# Fitting an antibody to a PadR domain, mutation by mutation

A glutamate juts from a loop of the target, and the starting antibody closes around it with hydrogen bonds and nonpolar side chains. The target is a PadR-type transcription regulator N-terminal domain-containing protein from Bacteroidota, and the binder is an antibody Fv. Every structure and outcome here is computed, so changes in binding are predictions rather than measurements.

Target: MSEYSLGSLEETILVIVLMKEESYGVEIAKVYENHVKQSISLPAIHIVLKRLEKKGLVKSSFGEPTPERGGKRKKYYQGTPAGYRIAQELQQRRSEMWSLVPKTSLQYGLI

Starting Fv: VH: EVQLVESGGGLVQPGGSLRLSCAASGFSILEKFIHWVRQAPGKGLEWVAATNADKGVTTYADSVKGRFTISADTSKNTAYLQMNSLRAEDTAVYYCARVGLGLDNAFLYWGQGTLVTVSS VL: DIQMTQSPSSLSASVGDRVTITCRASQSIYNRLAWYQQKPGKAPKLLIYSDDDLLSGVPSRFSGSRSGTDFTLTISSLQPEDFATYYCQQNDKGYTFGQGTKVEIK

In silico complex, binder last:
């Protein structure tokens, strides 16, 4: 629907959340830096996650407290059914647009 | 309270088919992925497949792609592993498993396993 | 594809010994490594997640550590009930288990 217009960073973070059943902000930042080859701040990750959650594409929950984490609950994120569907639709759209690029241009490096 | 119970294992000839079941209790299979992990006799563990019916996601190990199909029946809270074109190397105990909440995708819950023997 | 190379394949040790088991990832997986214990005829049992986080109820003699792509499970003082096979598992990109380490009590 209209609310699923995603910016490039939102789409990237959404895909990272979908890579795993659950993810934490620090983990998402690390995956982003490893694959995008650019640093990203934890506050920026959380702002994007909040936007994605507001759009219904991810959801957050708290894990169980453990002695190893000083008894504090860790906030984790998961994809929603809409999140998986929308990410797949965006990838399909991108693939369809690429199929329109003439092979001659790709072959001769014109792109 | 979380329990996973596998069933449907048995003896089957090469090229044959078998369907395994993983009945879940203590949680809804709409909430979590159900994973299949197998272990050949005397060998190590191998992840096989996973599904979540609500999210419409299925994934498979390369060793079983095209031969195995994972599915779920949410009304029975049960996941299935349909195994076709079975080979001797598919002989294993098949476990279903689920991650633990907040345990960084580690498998906290396991069923007891069901033995599949592929032998002529 | 991430491969997990586990060593040794087996070891024998006495009650009270310090035991170490090593698992090496073929590429960086950060801390996304779990350790499992499996006794004959039983399903695997989670011990450690996130390379060094001990699951509640697991004895404190078990610990995990990481140096780069090398991960270590340590049993500080081996007990008779620790006779089992131990598996590492990466969960950074899919799920891959090491081949296992059988710990035998002398």
């Amino acid at each position: 629907m209209s609310e699923y217009s995603l910016g490039s960073l939102e789409e990237t973070i959404l895909v990272i959340v979908l890579m795993k059943e659950e993810s934490y902000g620090v983990e998402i930042a690390k995956v982003y830096e490893n694959h995008v080859k650019q640093s990203i701040s934890l506050p920026a990750i959380h702002i994007v996650l909040k936007r994605l959650e507001k759009k219904g594409l991810v959801k957050s929950s708290f894990g169980e407290p453990t002695p190893e984490r000083g008894g504090k609950r860790k906030k984790y994120y998961q994809g929603t059914p809409a999140g998986y569907r929308i990410a797949q639709e965006l990838q399909q759209r991108r693939s369809e647009m690429w199929s329109l690029v003439p092979k001659t241009s790709l072959q001769y490096g014109l792109i | 309270e979380v329990q996973l119970v596998e069933s449907g294992g048995g003896l089957v000839q090469p090229g044959g088919s078998l369907r395994l079941s993983c009945a879940a209790s203590g949680f809804s299979i709409l909430e979590k992925f159900i994973h299949w992990v197998r272990q050949a006799p005397g060998k190590g563990l191998e992840w096989v497949a996973a599904t979540n019916a609500d999210k419409g996601v299925t994934t498979y190990a390369d060793s079983v792609k095209g031969r195995f199909t994972i599915s779920a029946d949410t009304s029975k809270n049960t996941a299935y592993l349909q195994m076709n074109s079975l080979r001797a190397e598919d002989t294993a105990v098949y476990y279903c498993a689920r991650v633990g909440l907040g345990l960084d995708n580690a498998f906290l819950y396991w069923g007891q396993g069901t033995l599949v023997t592929v032998s002529s | 594809d991430i491969q997990m190379t586990q060593s040794p394949s087996s070891l024998s040790a006495s009650v009270g010994d310090r035991v170490t088991i090593t698992c090496r990832a073929s590429q960086s997986i950060y801390n996304r490594l779990a350790w499992y214990q499996q006794k004959p005829g039983k399903a695997p049992k989670l011990l450690i997640y996130s390379d060094d986080d001990l699951l509640s109820g697991v004895p404190s003699r078990f610990s995990g550590s990481r140096s780069g792509t090398d991960f270590t499970l340590t049993i500080s003082s081996l007990q008779p009930e620790d006779f089992a096979t131990y598996y590492c598992q990466q969960n950074d990109k899919g799920y891959t288990f090491g081949q296992g380490t059988k710990v035998e009590i002398k």

Numbering runs sequentially along each chain, not by an antibody scheme. Antibody residues are labelled heavy or light; all others belong to the target.

That glutamate is Glu21, held by heavy Phe33, His35 and Val99. Heavy CDR3 follows the loop through target Glu22 and Tyr24, while the light chain faces Lys20 and the helix carrying Glu27 and Lys30. Each round modifies the reference, the best design so far, and is compared with it.

## Round 1: heavy D54G + light N91E

Heavy D54G + light N91E is predicted to weaken binding severely. Heavy Asp54 only grazes target Pro81, while light Asn91 makes a backbone hydrogen bond with Lys20. A glutamate near a lysine sounds attractive, but the variant has no reliable pose, and either mutation could be responsible.

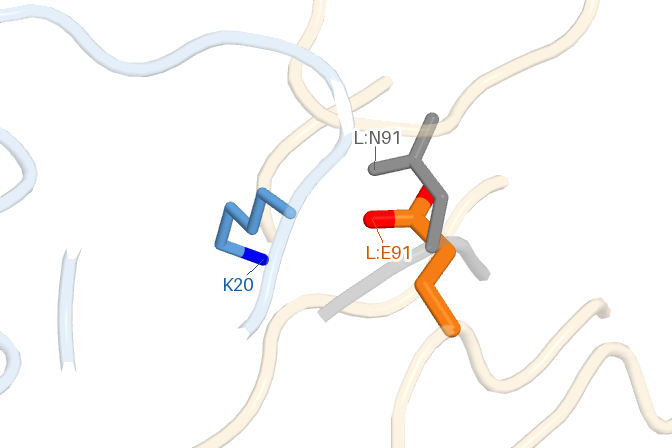
Light N91E beside target Lys20, with the old side chain gray, the new one orange and the target's residues blue. The close-ups each come from a single predicted structure, whose polar contacts are dashed; the description keeps to bonds found in a majority of the models.

## Round 2: heavy F33Q + light Y49K

With heavy F33Q + light Y49K, the modelled interface deteriorates sharply, leaving no dependable structure. Light Tyr49, in the framework, merely brushes the target, whereas heavy Phe33 lies against Glu21. Losing that ring is a plausible cause, though a new light-chain lysine near target Arg69 might also hurt.

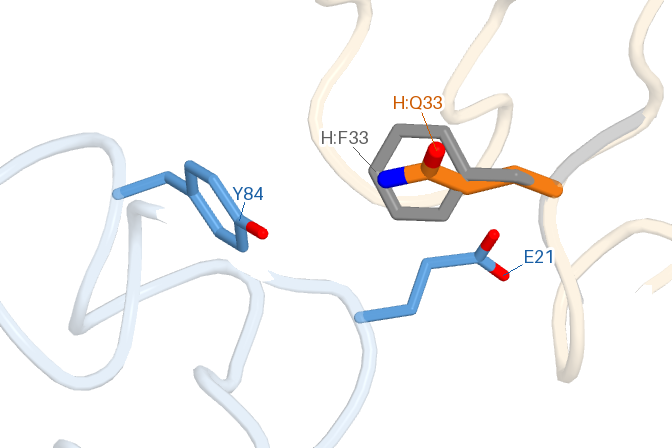
Heavy F33Q, laid onto the earlier pose, with target Glu21 and Tyr84.

## Round 3: heavy L103D + light D53L

Heavy L103D + light D53L is expected to be a much weaker binder. Light Asp53 has no stable contact, and heavy Leu103 skims target Glu22 and Tyr24. An aspartate there could be repelled by the acidic loop, but the pose is too uncertain to tell.

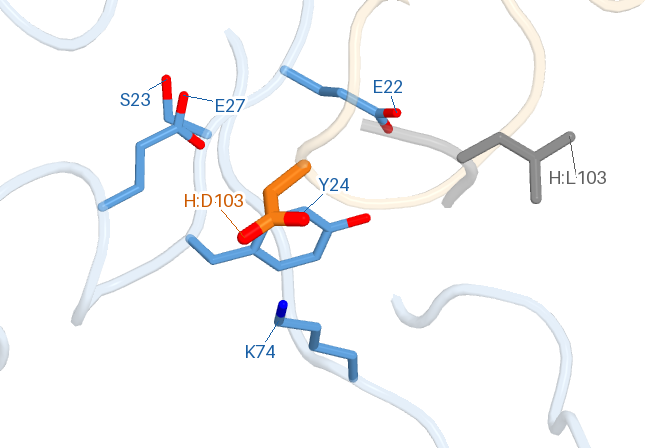
Heavy L103D, laid onto the earlier pose, near target Glu22, Tyr24 and Glu27.

## Round 4: light Y30L + D92Y

The modelled interface improves with light Y30L + D92Y. In light CDR1, Leu30 keeps the old tyrosine's contact with target Lys30 and adds Val31 and Asn34. In light CDR3, Asp92 hardly reaches Lys20, but Tyr92 makes a backbone hydrogen bond with it, hydrogen-bonds to Asn34 and His35, and rests against His35.

Tyrosine's long ring and polar tip seem suited to spanning loop and helix, although the credit is shared. Both mutations enter the reference.

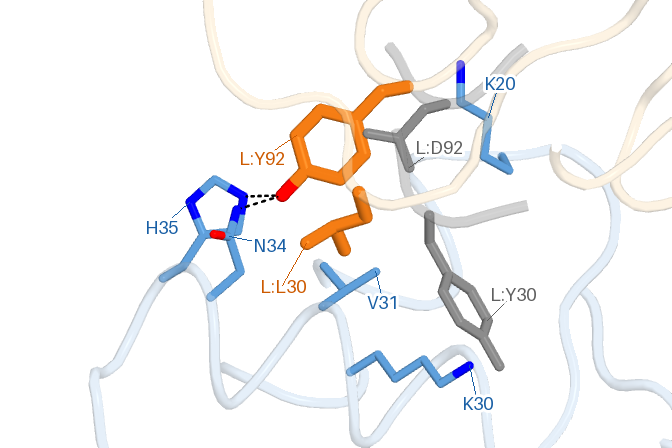
Light D92Y and Y30L with target Lys20, Lys30, Val31, Asn34 and His35.

## Round 5: heavy G100N + light Y92T

Heavy G100N + light Y92T is predicted to be highly damaging, and no credible pose emerges. Threonine is probably too short to reproduce light Tyr92's bonds to the helix. Asparagine also adds bulk where heavy Gly100 passes target Glu22.

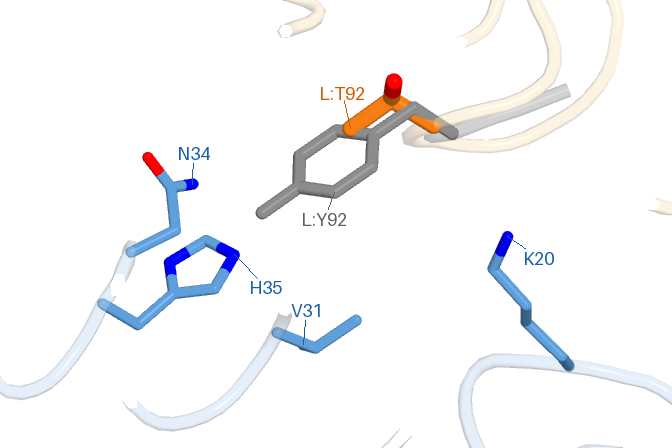
Light Y92T with target Lys20, Val31, Asn34 and His35.

## Round 6: heavy K32R + F33Y

Heavy K32R + F33Y is expected to bind more weakly. Heavy Arg32 turns a glancing contact with target Tyr76 into a hydrogen bond, and heavy Tyr33 keeps the Glu21 contacts while bonding to Tyr84. However, heavy Lys55 loses its hydrogen bond to Gln78. New polar contacts need not add up to a gain.

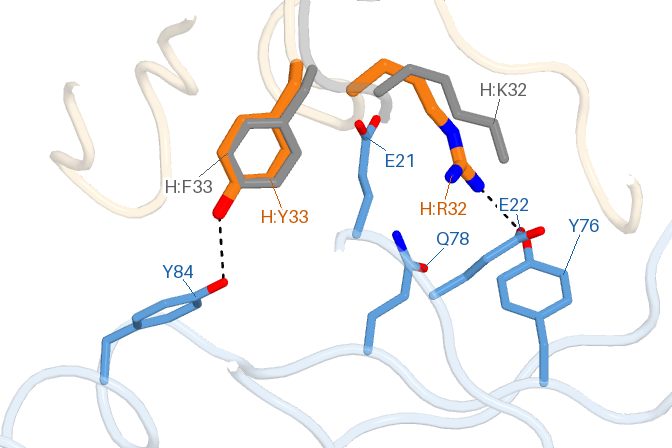
Heavy F33Y and K32R with target Glu21, Tyr76, Gln78 and Tyr84.

## Round 7: heavy F33W

Heavy F33W is predicted to weaken binding. The larger ring still covers target Glu21, but the backbone hydrogen bond disappears. Heavy Lys55 trades Gln78 for the Gly79 backbone, and light Tyr95 gains a bond to Glu21. The reshuffling suggests that tryptophan disturbs a close fit.

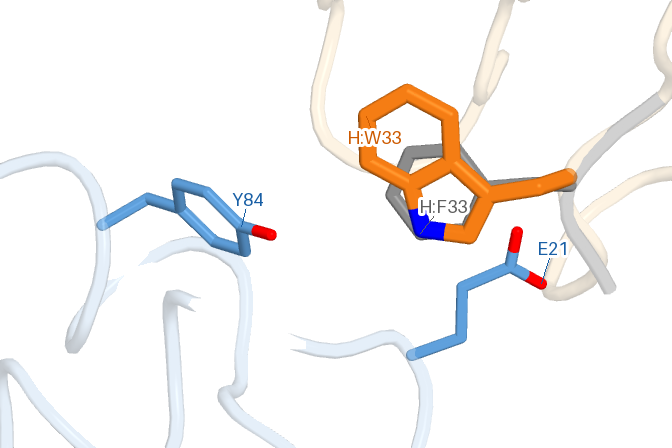
Heavy F33W with target Glu21 and Tyr84.

## Round 8: heavy F33Y

On its own, heavy F33Y makes the modelled interface deteriorate. Both the packing and the backbone hydrogen bond with target Glu21 survive, so the contacts do not explain the result. Phenylalanine stays.

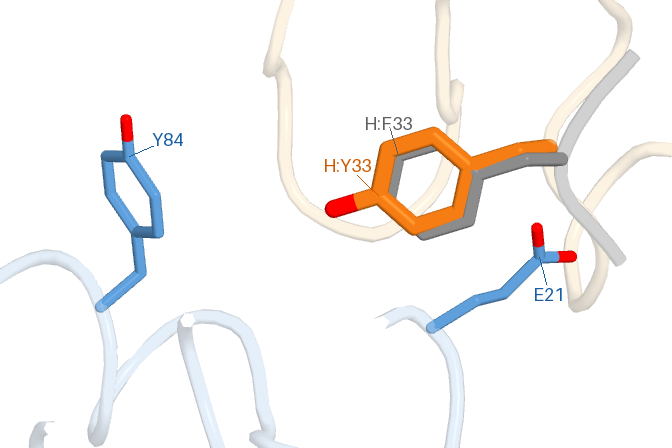
Heavy F33Y with target Glu21 and Tyr84.

## Round 9: heavy L103G + light N31D

Heavy L103G + light N31D is predicted to be advantageous. In the reference, heavy Leu103 leans on target Glu68; glycine gives that up for a backbone hydrogen bond with Glu22. Light Asp31 makes no lasting contact, where asparagine grazed Lys30.

Heavy Asp104 also escapes its close approach to the like-charged Glu27, though heavy Asn105 loses contacts with Lys20 and Glu21. Glycine may let CDR3 settle more comfortably, but its effect is not isolated. Both mutations are carried forward.

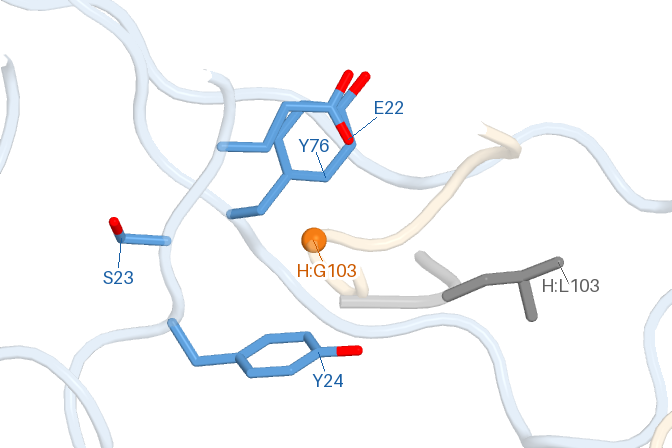
Heavy L103G, with the old binder laid onto the new pose, near target Glu22, Ser23, Tyr24 and Tyr76.

## Round 10: heavy L108Y

Heavy L108Y is expected to be a weaker binder. Neither side chain at this CDR3 position touches the target consistently, so the effect is probably indirect. Heavy Asn105 regains its bond to the Glu21 backbone, but light Arg32 comes close to target Lys20, another positive charge.

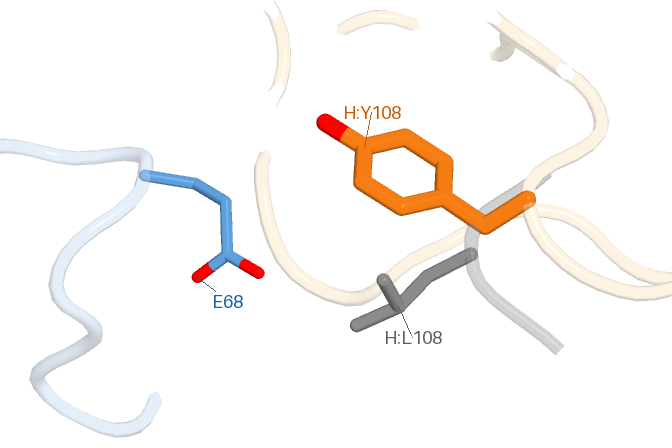
Heavy L108Y with target Glu68.

## Round 11: heavy G100L + D104N

Predicted binding weakens with heavy G100L + D104N. Heavy Leu100 makes only glancing contacts, while heavy Asn104 gains a backbone hydrogen bond with target Glu22, and heavy Arg98 pairs with Glu64. Meanwhile, heavy Lys32 loses its Glu22 salt bridge, heavy Phe33 its Glu21 hydrogen bond and heavy Lys55 its Gln78 bond. The outlying gains seem not to repay these losses.

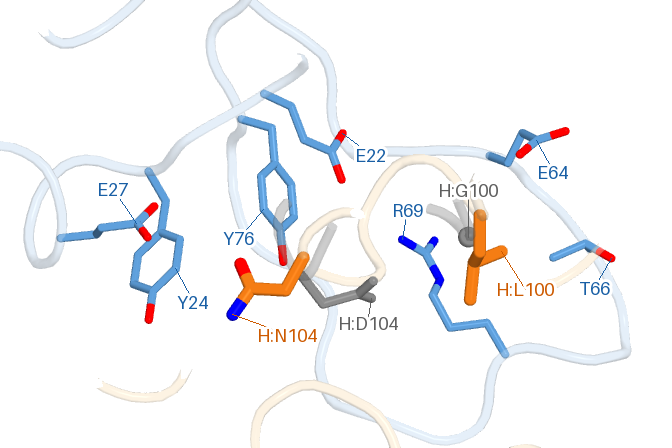
Heavy G100L and D104N with target Glu22, Tyr24, Glu64 and Arg69.

## Round 12: heavy G102T + light Y95F

The modelled interface deteriorates badly under heavy G102T + light Y95F, with no trustworthy pose. Heavy Gly102 makes a backbone hydrogen bond with target Tyr24, which a branched threonine might strain. Light Phe95, for its part, lacks the hydroxyl that tyrosine offers near Glu21.

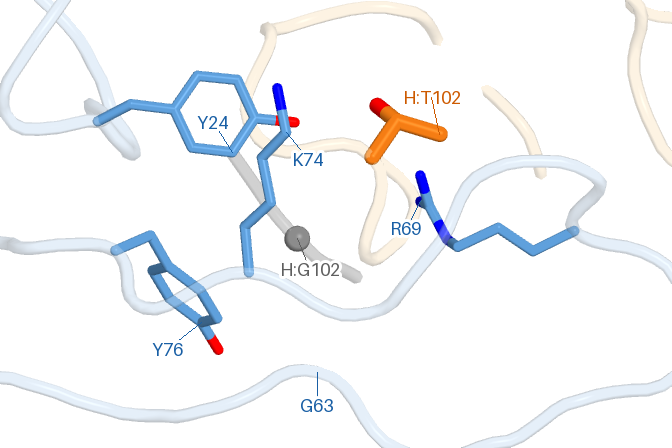
Heavy G102T, laid onto the earlier pose, near target Tyr24, Lys74 and Tyr76.

## Round 13: light R32L

Light R32L is predicted to strengthen binding. Leucine sacrifices arginine's salt bridge with target Glu27 but still packs against that residue. Light Ser56 gains contact with Pro67, and heavy Leu101 leaves Glu64.

Arginine sits near target Lys20 in some earlier models, so its charge may be a mixed blessing, and a compact nonpolar side chain may fit better. This isolated mutation joins the reference.

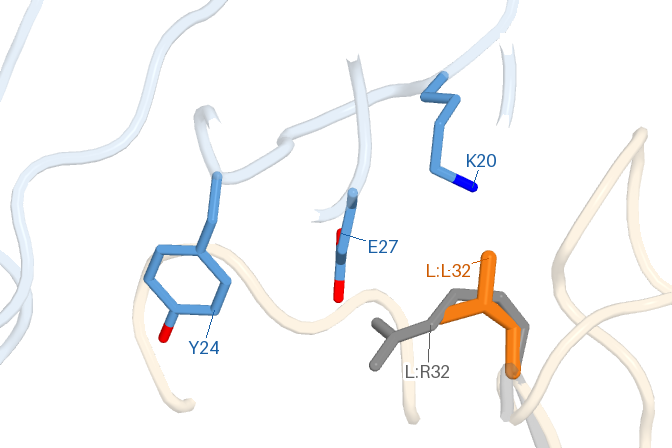
Light R32L with target Lys20, Tyr24 and Glu27.

## Round 14: heavy D104G + light Y92D

Heavy D104G + light Y92D is predicted to be damaging. Heavy position 104 is marginal to the interface either way. Light Asp92 forms a salt bridge with target Lys20, and light Asp31 another with Lys30. Gone, though, are light Tyr92's hydrogen bonds and its packing across Met19, Val31 and His35. Charge pairing appears a poor substitute for that coverage.

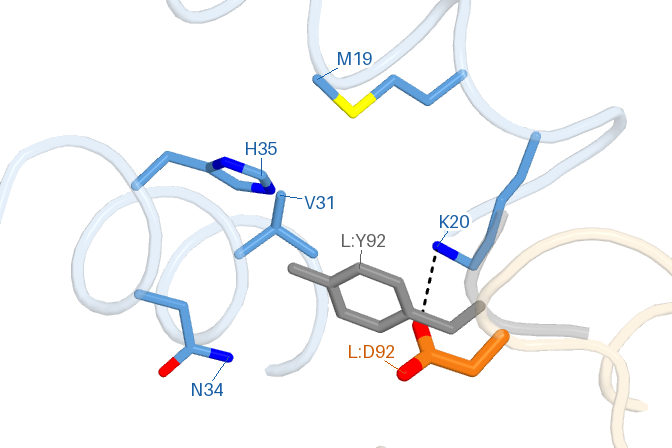
Light Y92D with target Met19, Lys20, Val31, Asn34 and His35.

## Round 15: heavy L101S + light S28L

Heavy L101S + light S28L yields a weaker predicted binder. Neither new side chain engages firmly: heavy Ser101 skims target Glu22, Gly63 and Glu64, and light Leu28 grazes Asn34 just as serine does. Light Tyr92 loses its backbone hydrogen bond with Lys20, which may contribute.

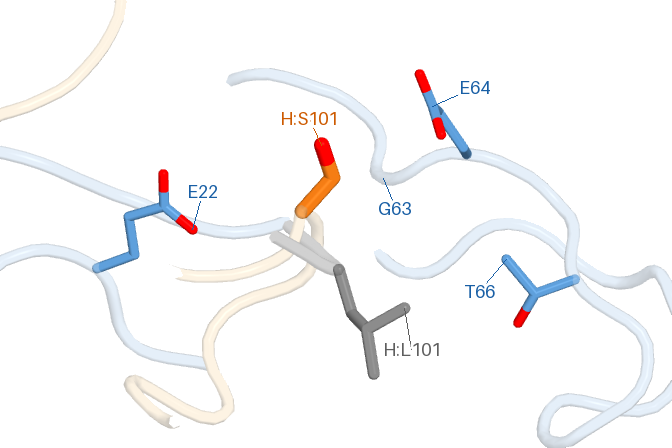
Heavy L101S near target Glu22, Gly63, Glu64 and Thr66.

## Round 16: heavy E31W + light L32Y

Heavy E31W + light L32Y is expected to bind far more weakly, and its placement is unresolved. Large rings replace heavy Glu31, at the edge of target Gln78, and light Leu32, against Glu27. Either could crowd the interface.

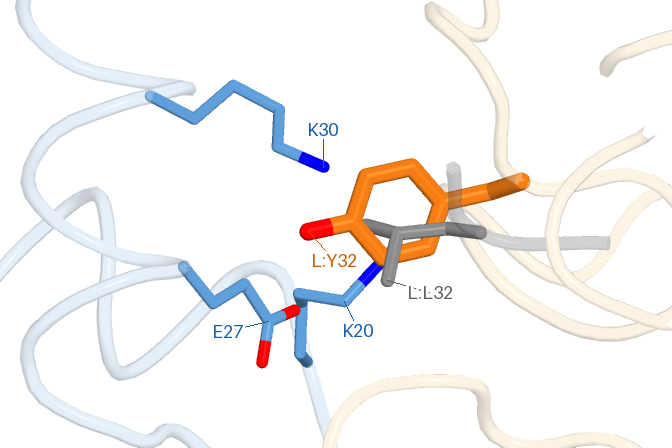
Light L32Y with target Lys20, Glu27 and Lys30.

## Round 17: heavy K55L + light Y92D

For heavy K55L + light Y92D, predicted binding falls steeply and no convincing pose remains. In the reference, heavy Lys55 hydrogen-bonds to target Gln78 and the Gly79 backbone while lying along Tyr84. Leucine cannot supply those side-chain bonds, and removing light Tyr92 probably loosens the other flank too.

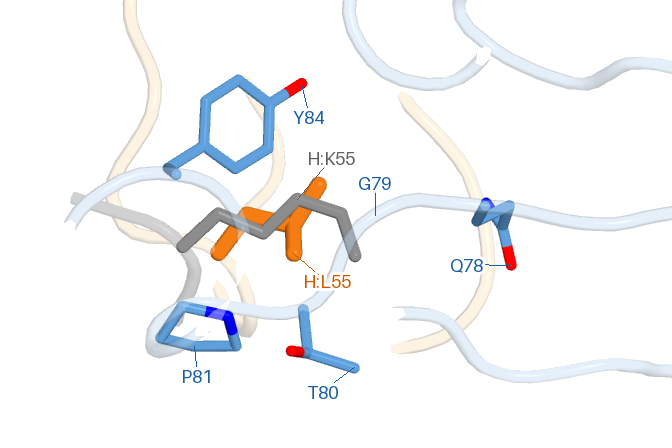
Heavy K55L with target Gln78, Gly79, Pro81 and Tyr84.

## What this target wants

The best design comes from round 13 and carries heavy L103G with light Y30L + N31D + R32L + D92Y. It has a confidently modelled interface and is expected to be a much stronger binder than the start.

Final Fv: VH: EVQLVESGGGLVQPGGSLRLSCAASGFSILEKFIHWVRQAPGKGLEWVAATNADKGVTTYADSVKGRFTISADTSKNTAYLQMNSLRAEDTAVYYCARVGLGGDNAFLYWGQGTLVTVSS VL: DIQMTQSPSSLSASVGDRVTITCRASQSILDLLAWYQQKPGKAPKLLIYSDDDLLSGVPSRFSGSRSGTDFTLTISSLQPEDFATYYCQQNYKGYTFGQGTKVEIK

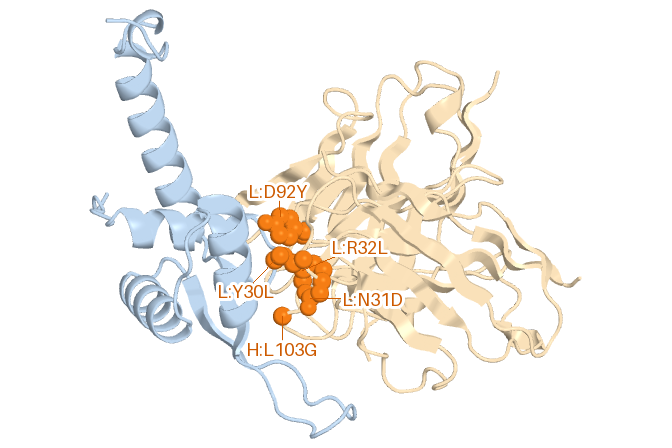
The final complex, with the target pale blue, the binder pale orange and the changed side chains as orange spheres.

The predictions favor enclosing target Glu21 with packing from heavy Phe33 and Val99 and hydrogen bonds from heavy His35 and light Tyr95. Beside it, heavy Lys32 pairs with Glu22, and heavy Gly102, Gly103 and Asn105 follow the loop through hydrogen bonds involving backbone atoms. Heavy Lys55 supplies a long, polar-tipped side chain for Gln78, Gly79 and Tyr84.

Along the helix, the models favor leucines at light 30 and 32 and a tyrosine at light 92 reaching from target Lys20 to Asn34 and His35. They disfavor tyrosine or tryptophan at heavy 33. On less direct evidence from paired mutations, they also argue against adding bulk at the heavy CDR3 glycines, shortening light 92, or giving up broad packing for a salt bridge.